Client: The target is methionyl-tRNA formyltransferase from Pseudomonadota: MRIIQITPAVDWYFKHDDTVWNVAAFGLTDEGETIGLIGAGNDGTLKTVPTRTNGAYLHRRQLTEDEILAADKKR

The starting minibinder is: DRILLRYRFRVPYRLRDANGNPVTGTVNLDIVDEPGEVVIGSFKDGPVDVNYLLNDRNFFLFFQLDDDLEAFRFPLPPQ

In silico complex, binder last:
């Protein structure tokens, strides 16, 4: 896939297997899909969210304060 | 009078082409911005597509070659 547009994300998260990640941005692909980009624990590096997972994108309002804090520390 | 902000970035990248061969390089970006504005740009570094977005908080930078992606988010100093 090829990303053709970057959209910064605010208050969006990805949750998979009880782990929550902060979504730094969404990428729009040339096939019309939207994919999340999350911090990988390295300074500045982002990774795409795998499309074949059972995870879900969640808004800040759908998460506990502890989940948000843990996710924001990993960015 | 509005104040112009100038940001200079030197960012190395490491990607793989469709044959699995490494493709590396470094881009130098010199971005002039007004506070509150979003700057978006794209260009090529040889075969590599480079896309960026700069707002008041962050500099996002994507390097793409074939199906490979290397993406970054750099926080900006407060102004």
């Amino acid at each position: 896939m090829r990303i053709i547009q970057i959209t910064p994300a605010v208050d969006w998260y990805f949750k998979h297997d009880d782990t929550v990640w902060n979504v730094a941005a969404f990428g729009l692909t040339d096939e019309g899909e939207t994919i999340g980009l999350i911090g990988a624990g390295n300074d500045g590096t982002l990774k795409t969210v795998p499309t074949r997972t059972n995870g879900a994108y969640l808004h800040r309002r759908q998460l506990t304060e502890d989940e948000i804090l843990a996710a924001d520390k990993k960015r | 009078d509005r104040i112009l902000l100038r940001y200079r970035f030197r960012v190395p990248y490491r990607l793989r082409d469709a044959n699995g061969n490494p493709v590396t390089g470094t881009v130098n970006l010199d971005i002039v911005d007004e506070p509150g504005e979003v700057v978006i740009g794209s260009f090529k570094d040889g075969p590599v597509d480079v896309n960026y977005l700069l707002n008041d908080r962050n500099f996002f930078l994507f390097f793409q070659l074939d199906d490979d992606l290397e993406a970054f988010r750099f926080p900006l100093p407060p102004q």

Consultant: All structures and binding outcomes here are computed, with no experiment behind them.

Client: What does Asp49→Glu/Asp67→Ile/Arg73→Asn do to the binder?

Consultant: It is predicted to weaken binding. In the starting design, our template, Asp49 on strand 4 forms a salt bridge with target Arg2, and loop residue Asp67 grazes target Met1. Arg73 on strand 6 contacts target Gly44 and Leu46. The mutant cannot be placed reliably, and no single edit can be blamed.

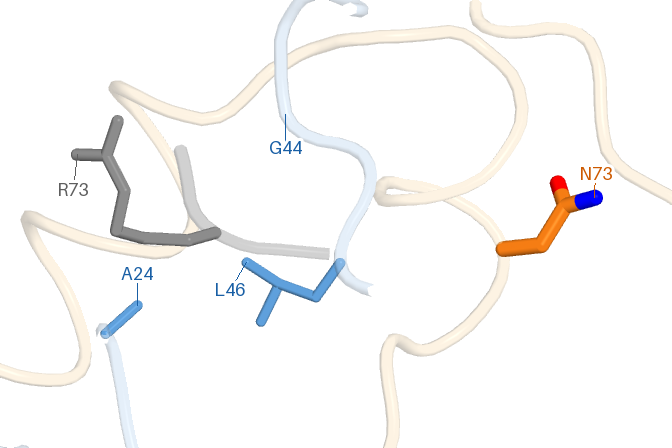
Arg73→Asn laid onto the template's pose, with the old side chain gray, the new one orange, and target Ala24, Gly44 and Leu46 blue. The close-ups each come from a single predicted structure, whose polar contacts are dashed; some don't hold up in repeat predictions, and the text doesn't count them.

Client: How about Leu53→Met/Gln64→Met/Leu69→Val?

Consultant: This scores below the template. Leu53 on strand 4 rests against target Pro8, while Gln64 on strand 5 and Leu69 on strand 6 meet target Ile3. Methionine lacks the amide that hydrogen-bonds to that residue's backbone, a possible cost, though the mutant's placement is uncertain.

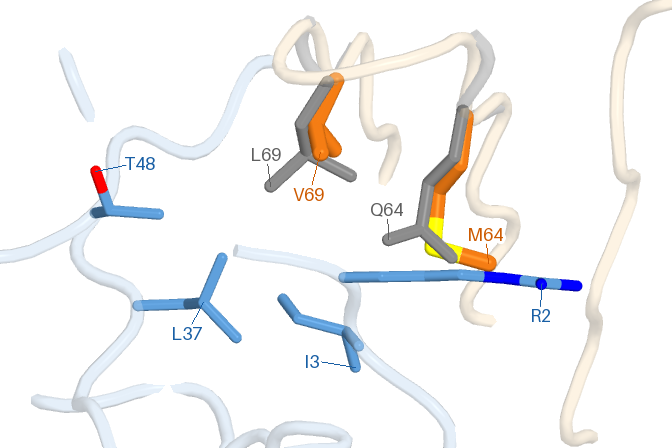
Gln64→Met/Leu69→Val overlaid on the template's pose, near target Ile3 and Thr48.

Client: And Gln64→Tyr alone?

Consultant: It is expected to reduce affinity. No dependable arrangement emerges, but a bulky ring presumably cannot reproduce glutamine's hydrogen bond to target Ile3.

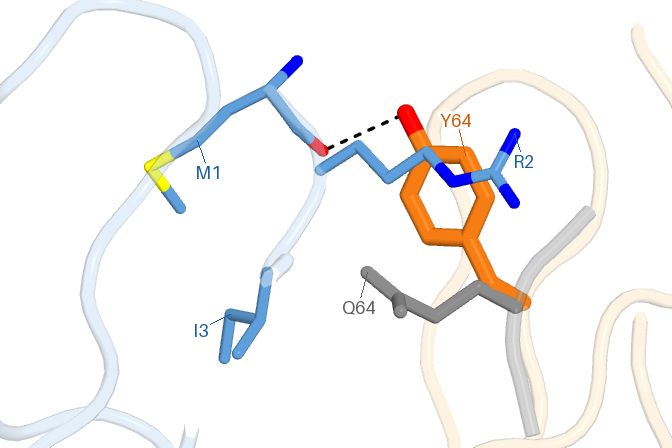
Gln64→Tyr beside target Met1, Arg2 and Ile3.

Client: What happens with Asp49→Tyr/Phe60→Trp?

Consultant: The modelled interaction gets weaker, and its geometry is unresolved. Tyrosine removes the charge facing target Arg2. Phe60 on strand 5 sits against target Ile6, Pro8, Ala24 and Ala25, a nonpolar patch where tryptophan may be too large.

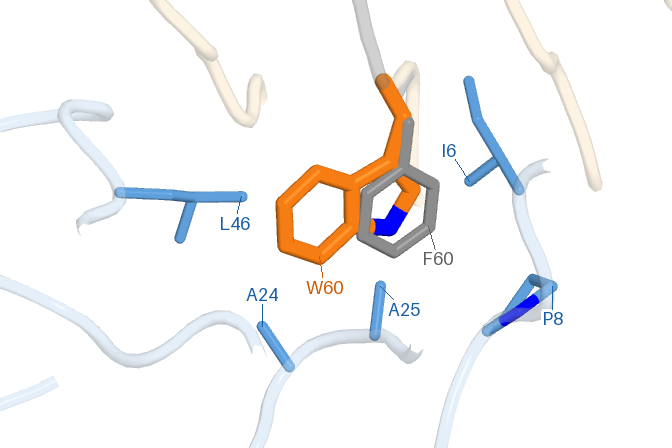
Phe60→Trp overlaid on the template's pose, near target Ile6, Pro8 and Ala25.

Client: What about Ala71→Leu?

Consultant: That is predicted to diminish binding. Ala71 on strand 6 lies against target Leu46, with their backbones hydrogen-bonded. The mutant's contacts are uncertain, but a larger side chain could push those backbones apart.

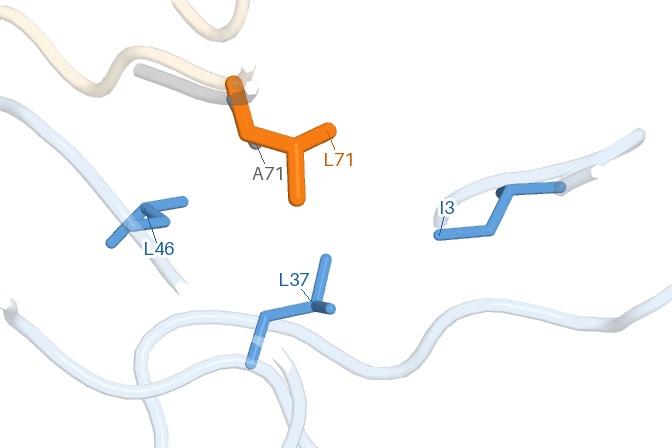
Ala71→Leu with target Ile3, Leu37 and Leu46.

Client: And Phe60→Tyr/Leu69→Val/Ala71→Gly?

Consultant: It scores below the template, with no trustworthy placement. Tyrosine brings a hydroxyl to the nonpolar patch, valine has less reach toward target Ile3, and glycine removes the methyl against target Leu46. Any of these might contribute.

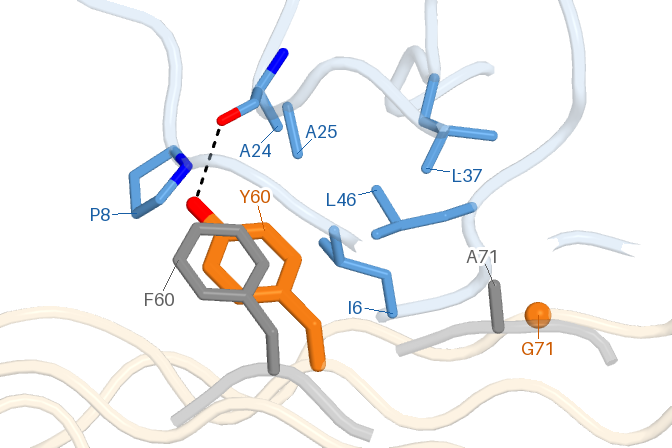
Phe60→Tyr/Ala71→Gly near target Ile6, Pro8 and Leu46.

Client: How does Phe62→Trp/Leu69→Val/Phe72→Leu fare?

Consultant: It is expected to reduce affinity. Phe62 on strand 5 covers target Ile3, Ile6 and Leu37, and Phe72 on strand 6 lies over target Gly44 and Thr45. All three edits reshape hydrophobic contacts, but the model is too uncertain to say which matters.

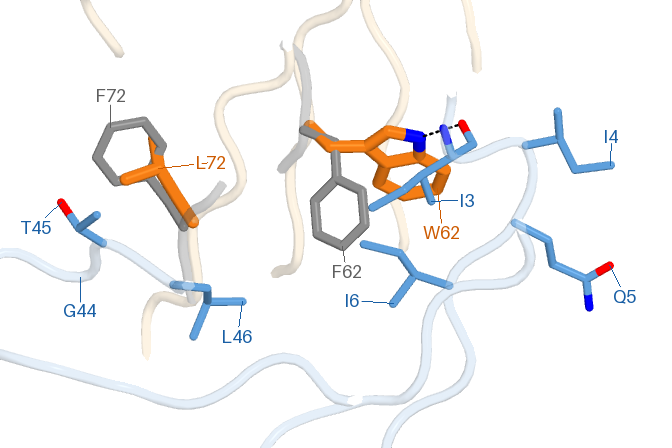
Phe62→Trp/Phe72→Leu near target Ile3, Ile6 and Thr45.

Client: What about Phe62→Leu/Phe72→Tyr?

Consultant: This is predicted to strengthen binding and becomes the template. Leu62 keeps target Ile3 and Ile6 but loses Leu37, while Tyr72 keeps target Thr45 but no longer packs against Gly44. These contacts don't explain the gain, and neither edit can be credited alone.

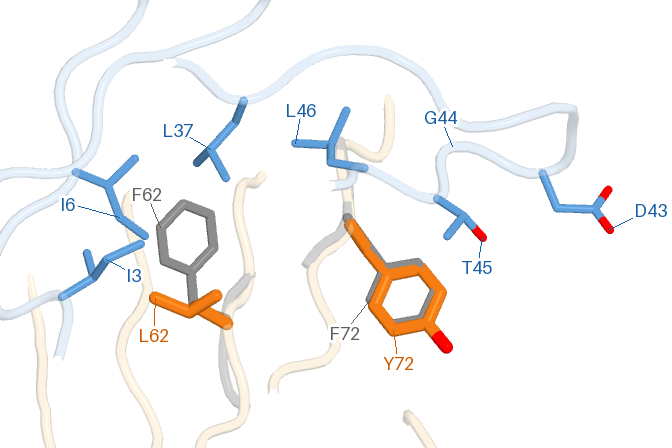
Phe62→Leu/Phe72→Tyr with target Ile3, Ile6, Leu37 and Thr45.

Client: And Arg73→Gly?

Consultant: The modelled interaction gets much weaker, with no settled arrangement. Despite the nearby positive charge of target Arg75, binder Arg73 leans on target Leu46 and shares a backbone hydrogen bond with target Gly44. Glycine gives up the side-chain packing and may loosen the strand.

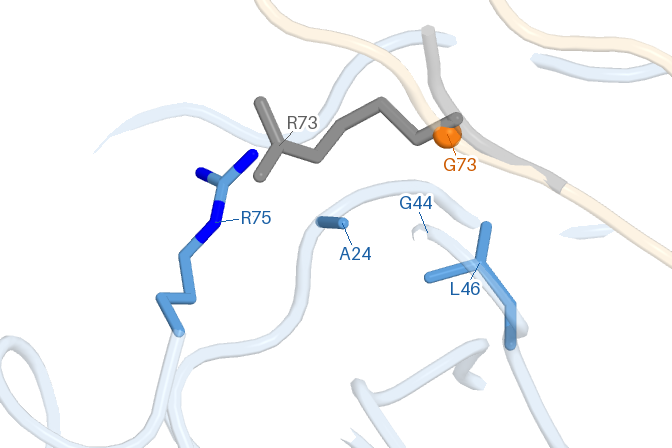
Arg73→Gly beside target Gly44, Leu46 and Arg75.

Client: What does Tyr72→Leu do?

Consultant: It is predicted to diminish binding sharply. Tyr72 rests on target Thr45, whereas leucine's position is unclear. A flat ring probably suits this target loop better than a branched chain.

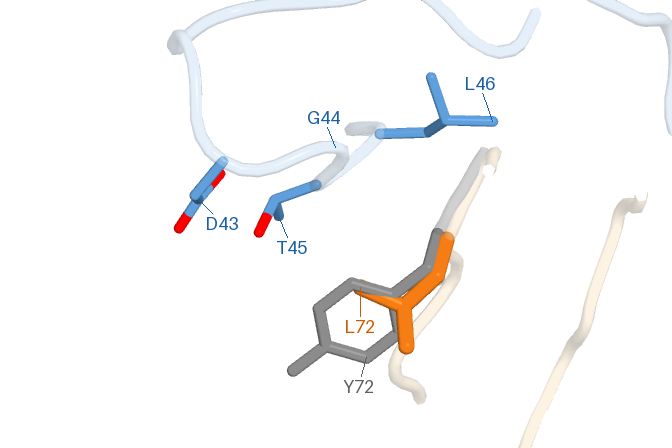
Tyr72→Leu near target Gly44 and Thr45.

Client: How about Leu53→Ala?

Consultant: It is expected to enhance affinity greatly, and is carried forward. Ala53 retains target Pro8 and adds Ile6. Binder Val38 and Asn55 now also reach target Pro8, and binder Ile40 meets target Gln5. The smaller side chain seems to let the sheet settle closer.

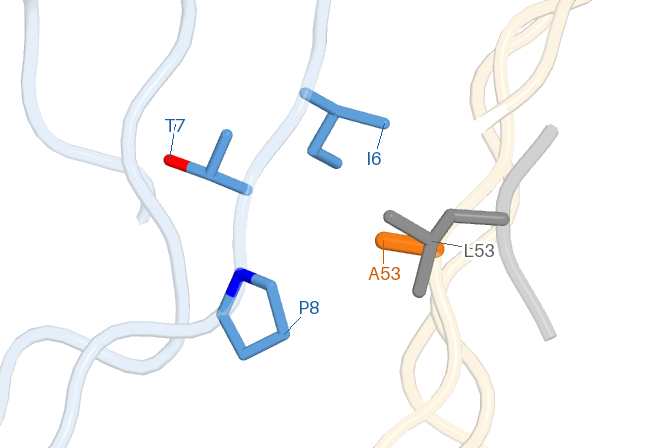
Leu53→Ala with target Ile6, Thr7 and Pro8.

Client: And Gln64→His/Tyr72→Phe?

Consultant: This scores far below the template. His64 preserves the packing and hydrogen bond with target Ile3 and adds contact with target Arg2. Phe72 only skims the target loop where tyrosine packs against Thr45. Those changes don't readily explain so large a drop.

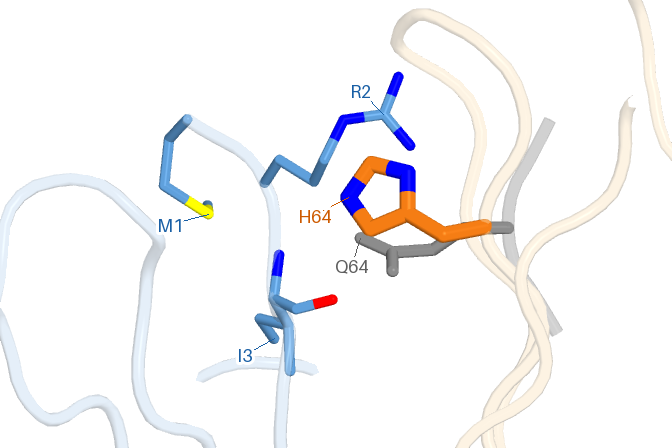
Gln64→His beside target Arg2 and Ile3.

Client: What happens with Phe60→Arg/Ala71→Tyr?

Consultant: It is predicted to weaken binding severely. Arginine brings charge to the nonpolar patch around target Ile6, and tyrosine adds bulk beside target Leu46. Both are plausible causes, though there is no reliable structure to inspect.

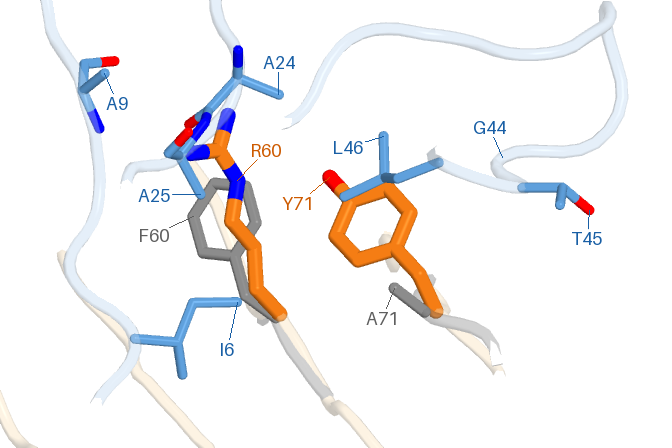
Phe60→Arg/Ala71→Tyr overlaid on the template's pose, near target Ile6, Ala24 and Leu46.

Client: What about Asp49→Phe/Asp66→Leu/Leu69→Asp?

Consultant: The modelled interaction gets far weaker, and the binder sits differently. Phe49 replaces the salt bridge to target Arg2 with packing, and loop position 66 loses a backbone hydrogen bond to the same arginine. Asp69 gives up leucine's faint contacts with target Ile3 and Thr48. Losing the polar links may contribute to the shift.

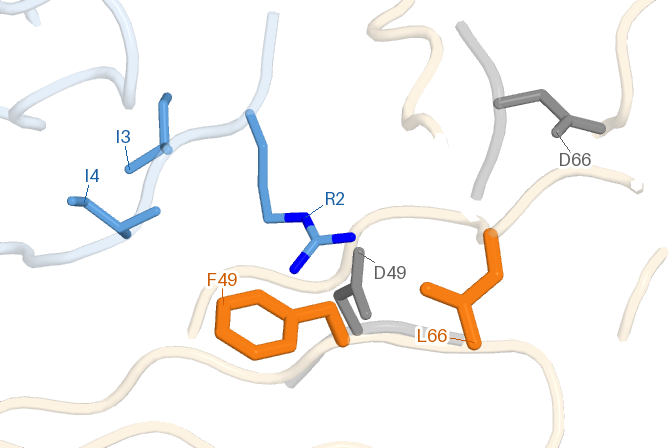
Asp49→Phe/Asp66→Leu near target Arg2 and Ile3, with the old binder laid onto the new pose.

Client: And Phe60→Ile/Leu61→Ile/Tyr72→Phe?

Consultant: It is predicted to boost binding and becomes the template. Ile60 keeps target Ile6, Pro8 and Ala25 but drops Ala24. Its neighbour Ile61 newly brushes target Ile6, while Phe72 loosens contact with target Thr45. Binder Asn51, Ala53 and Leu69 gain packing against target Ile6, Thr7 and Thr48, respectively, suggesting a snugger fit from the combination. Since Phe72 is tolerated here, His64 looks the likelier cause of the drop with Gln64→His/Tyr72→Phe.

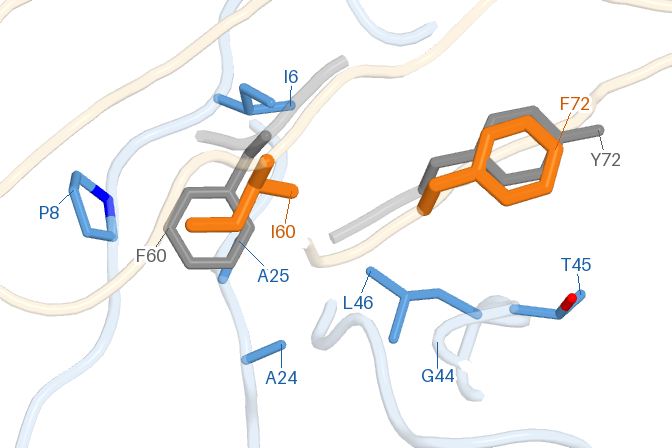
Phe60→Ile/Tyr72→Phe with target Ile6, Pro8, Ala25 and Thr45.

Client: How does Leu54→Ile/Asn55→Asp fare?

Consultant: It scores below the template. On strand 4, Ile54 loses leucine's light touch on target Pro8, while Asp55 stays against that proline as asparagine does. A charge beside the nonpolar ring may be costly, but the edits aren't separated.

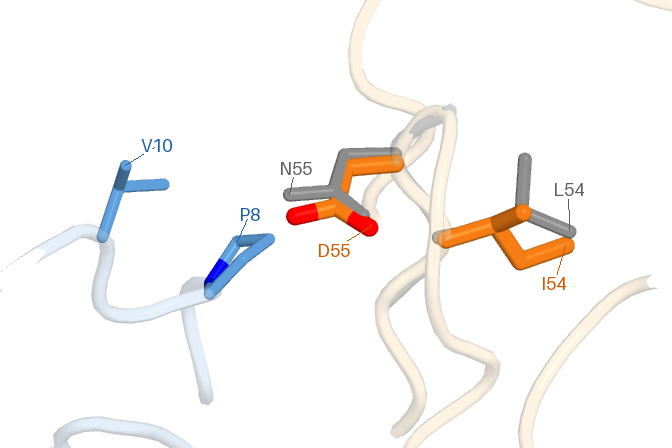
Leu54→Ile/Asn55→Asp near target Pro8 and Val10.

Client: And Gln64→Gly?

Consultant: It is expected to reduce affinity. Glycine loses both the hydrogen bond and the packing with target Ile3. Binder Ser42 and Asn51 gain hydrogen bonds to the target backbone at Ile4 and Ile3, apparently too little compensation, and binder Lys44 approaches the like charge of target Arg2.

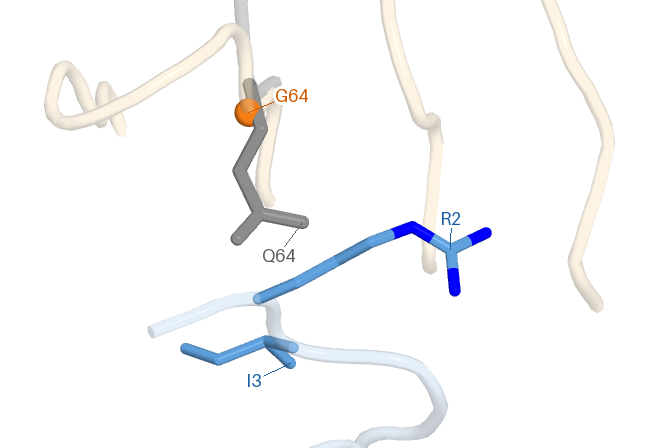
Gln64→Gly beside target Arg2 and Ile3.

Client: Which design ranks highest overall?

Consultant: The one carrying Leu53→Ala/Phe60→Ile/Leu61→Ile/Phe62→Leu, with position 72 back at phenylalanine. It scores far above the start and has a confidently modelled interface: DRILLRYRFRVPYRLRDANGNPVTGTVNLDIVDEPGEVVIGSFKDGPVDVNYALNDRNFIILFQLDDDLEAFRFPLPPQ

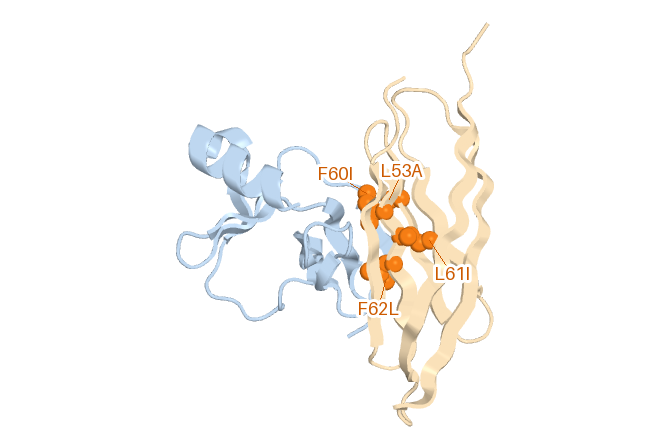
The whole final complex, with the target pale blue, the binder pale orange and side chains that differ from the start as orange spheres.

Client: So what does this target want from a binder?

Consultant: The predictions favor a sheet with compact hydrophobic side chains over target Ile3, Ile6 and Pro8. That means alanine at binder position 53, with Ile60 and Leu62 each supported only in combination with other edits. Binder Val38, Ile40, Asn51 and a neutral Asn55 extend this packing.

Around that core, they favor Asp49 for the salt bridge to target Arg2 and Gln64 for the hydrogen bond to target Ile3. Strand 6 does best with a small Ala71 and a long Arg73 pairing with the target backbone at Leu46 and Gly44, and an aromatic ring between them.

They disfavor leucine at 53, 71 or 72, glycine at 64 or 73, and tyrosine at 64. Combined edits also caution, less directly, against a larger or charged residue at 60 and against losing the acid at 49.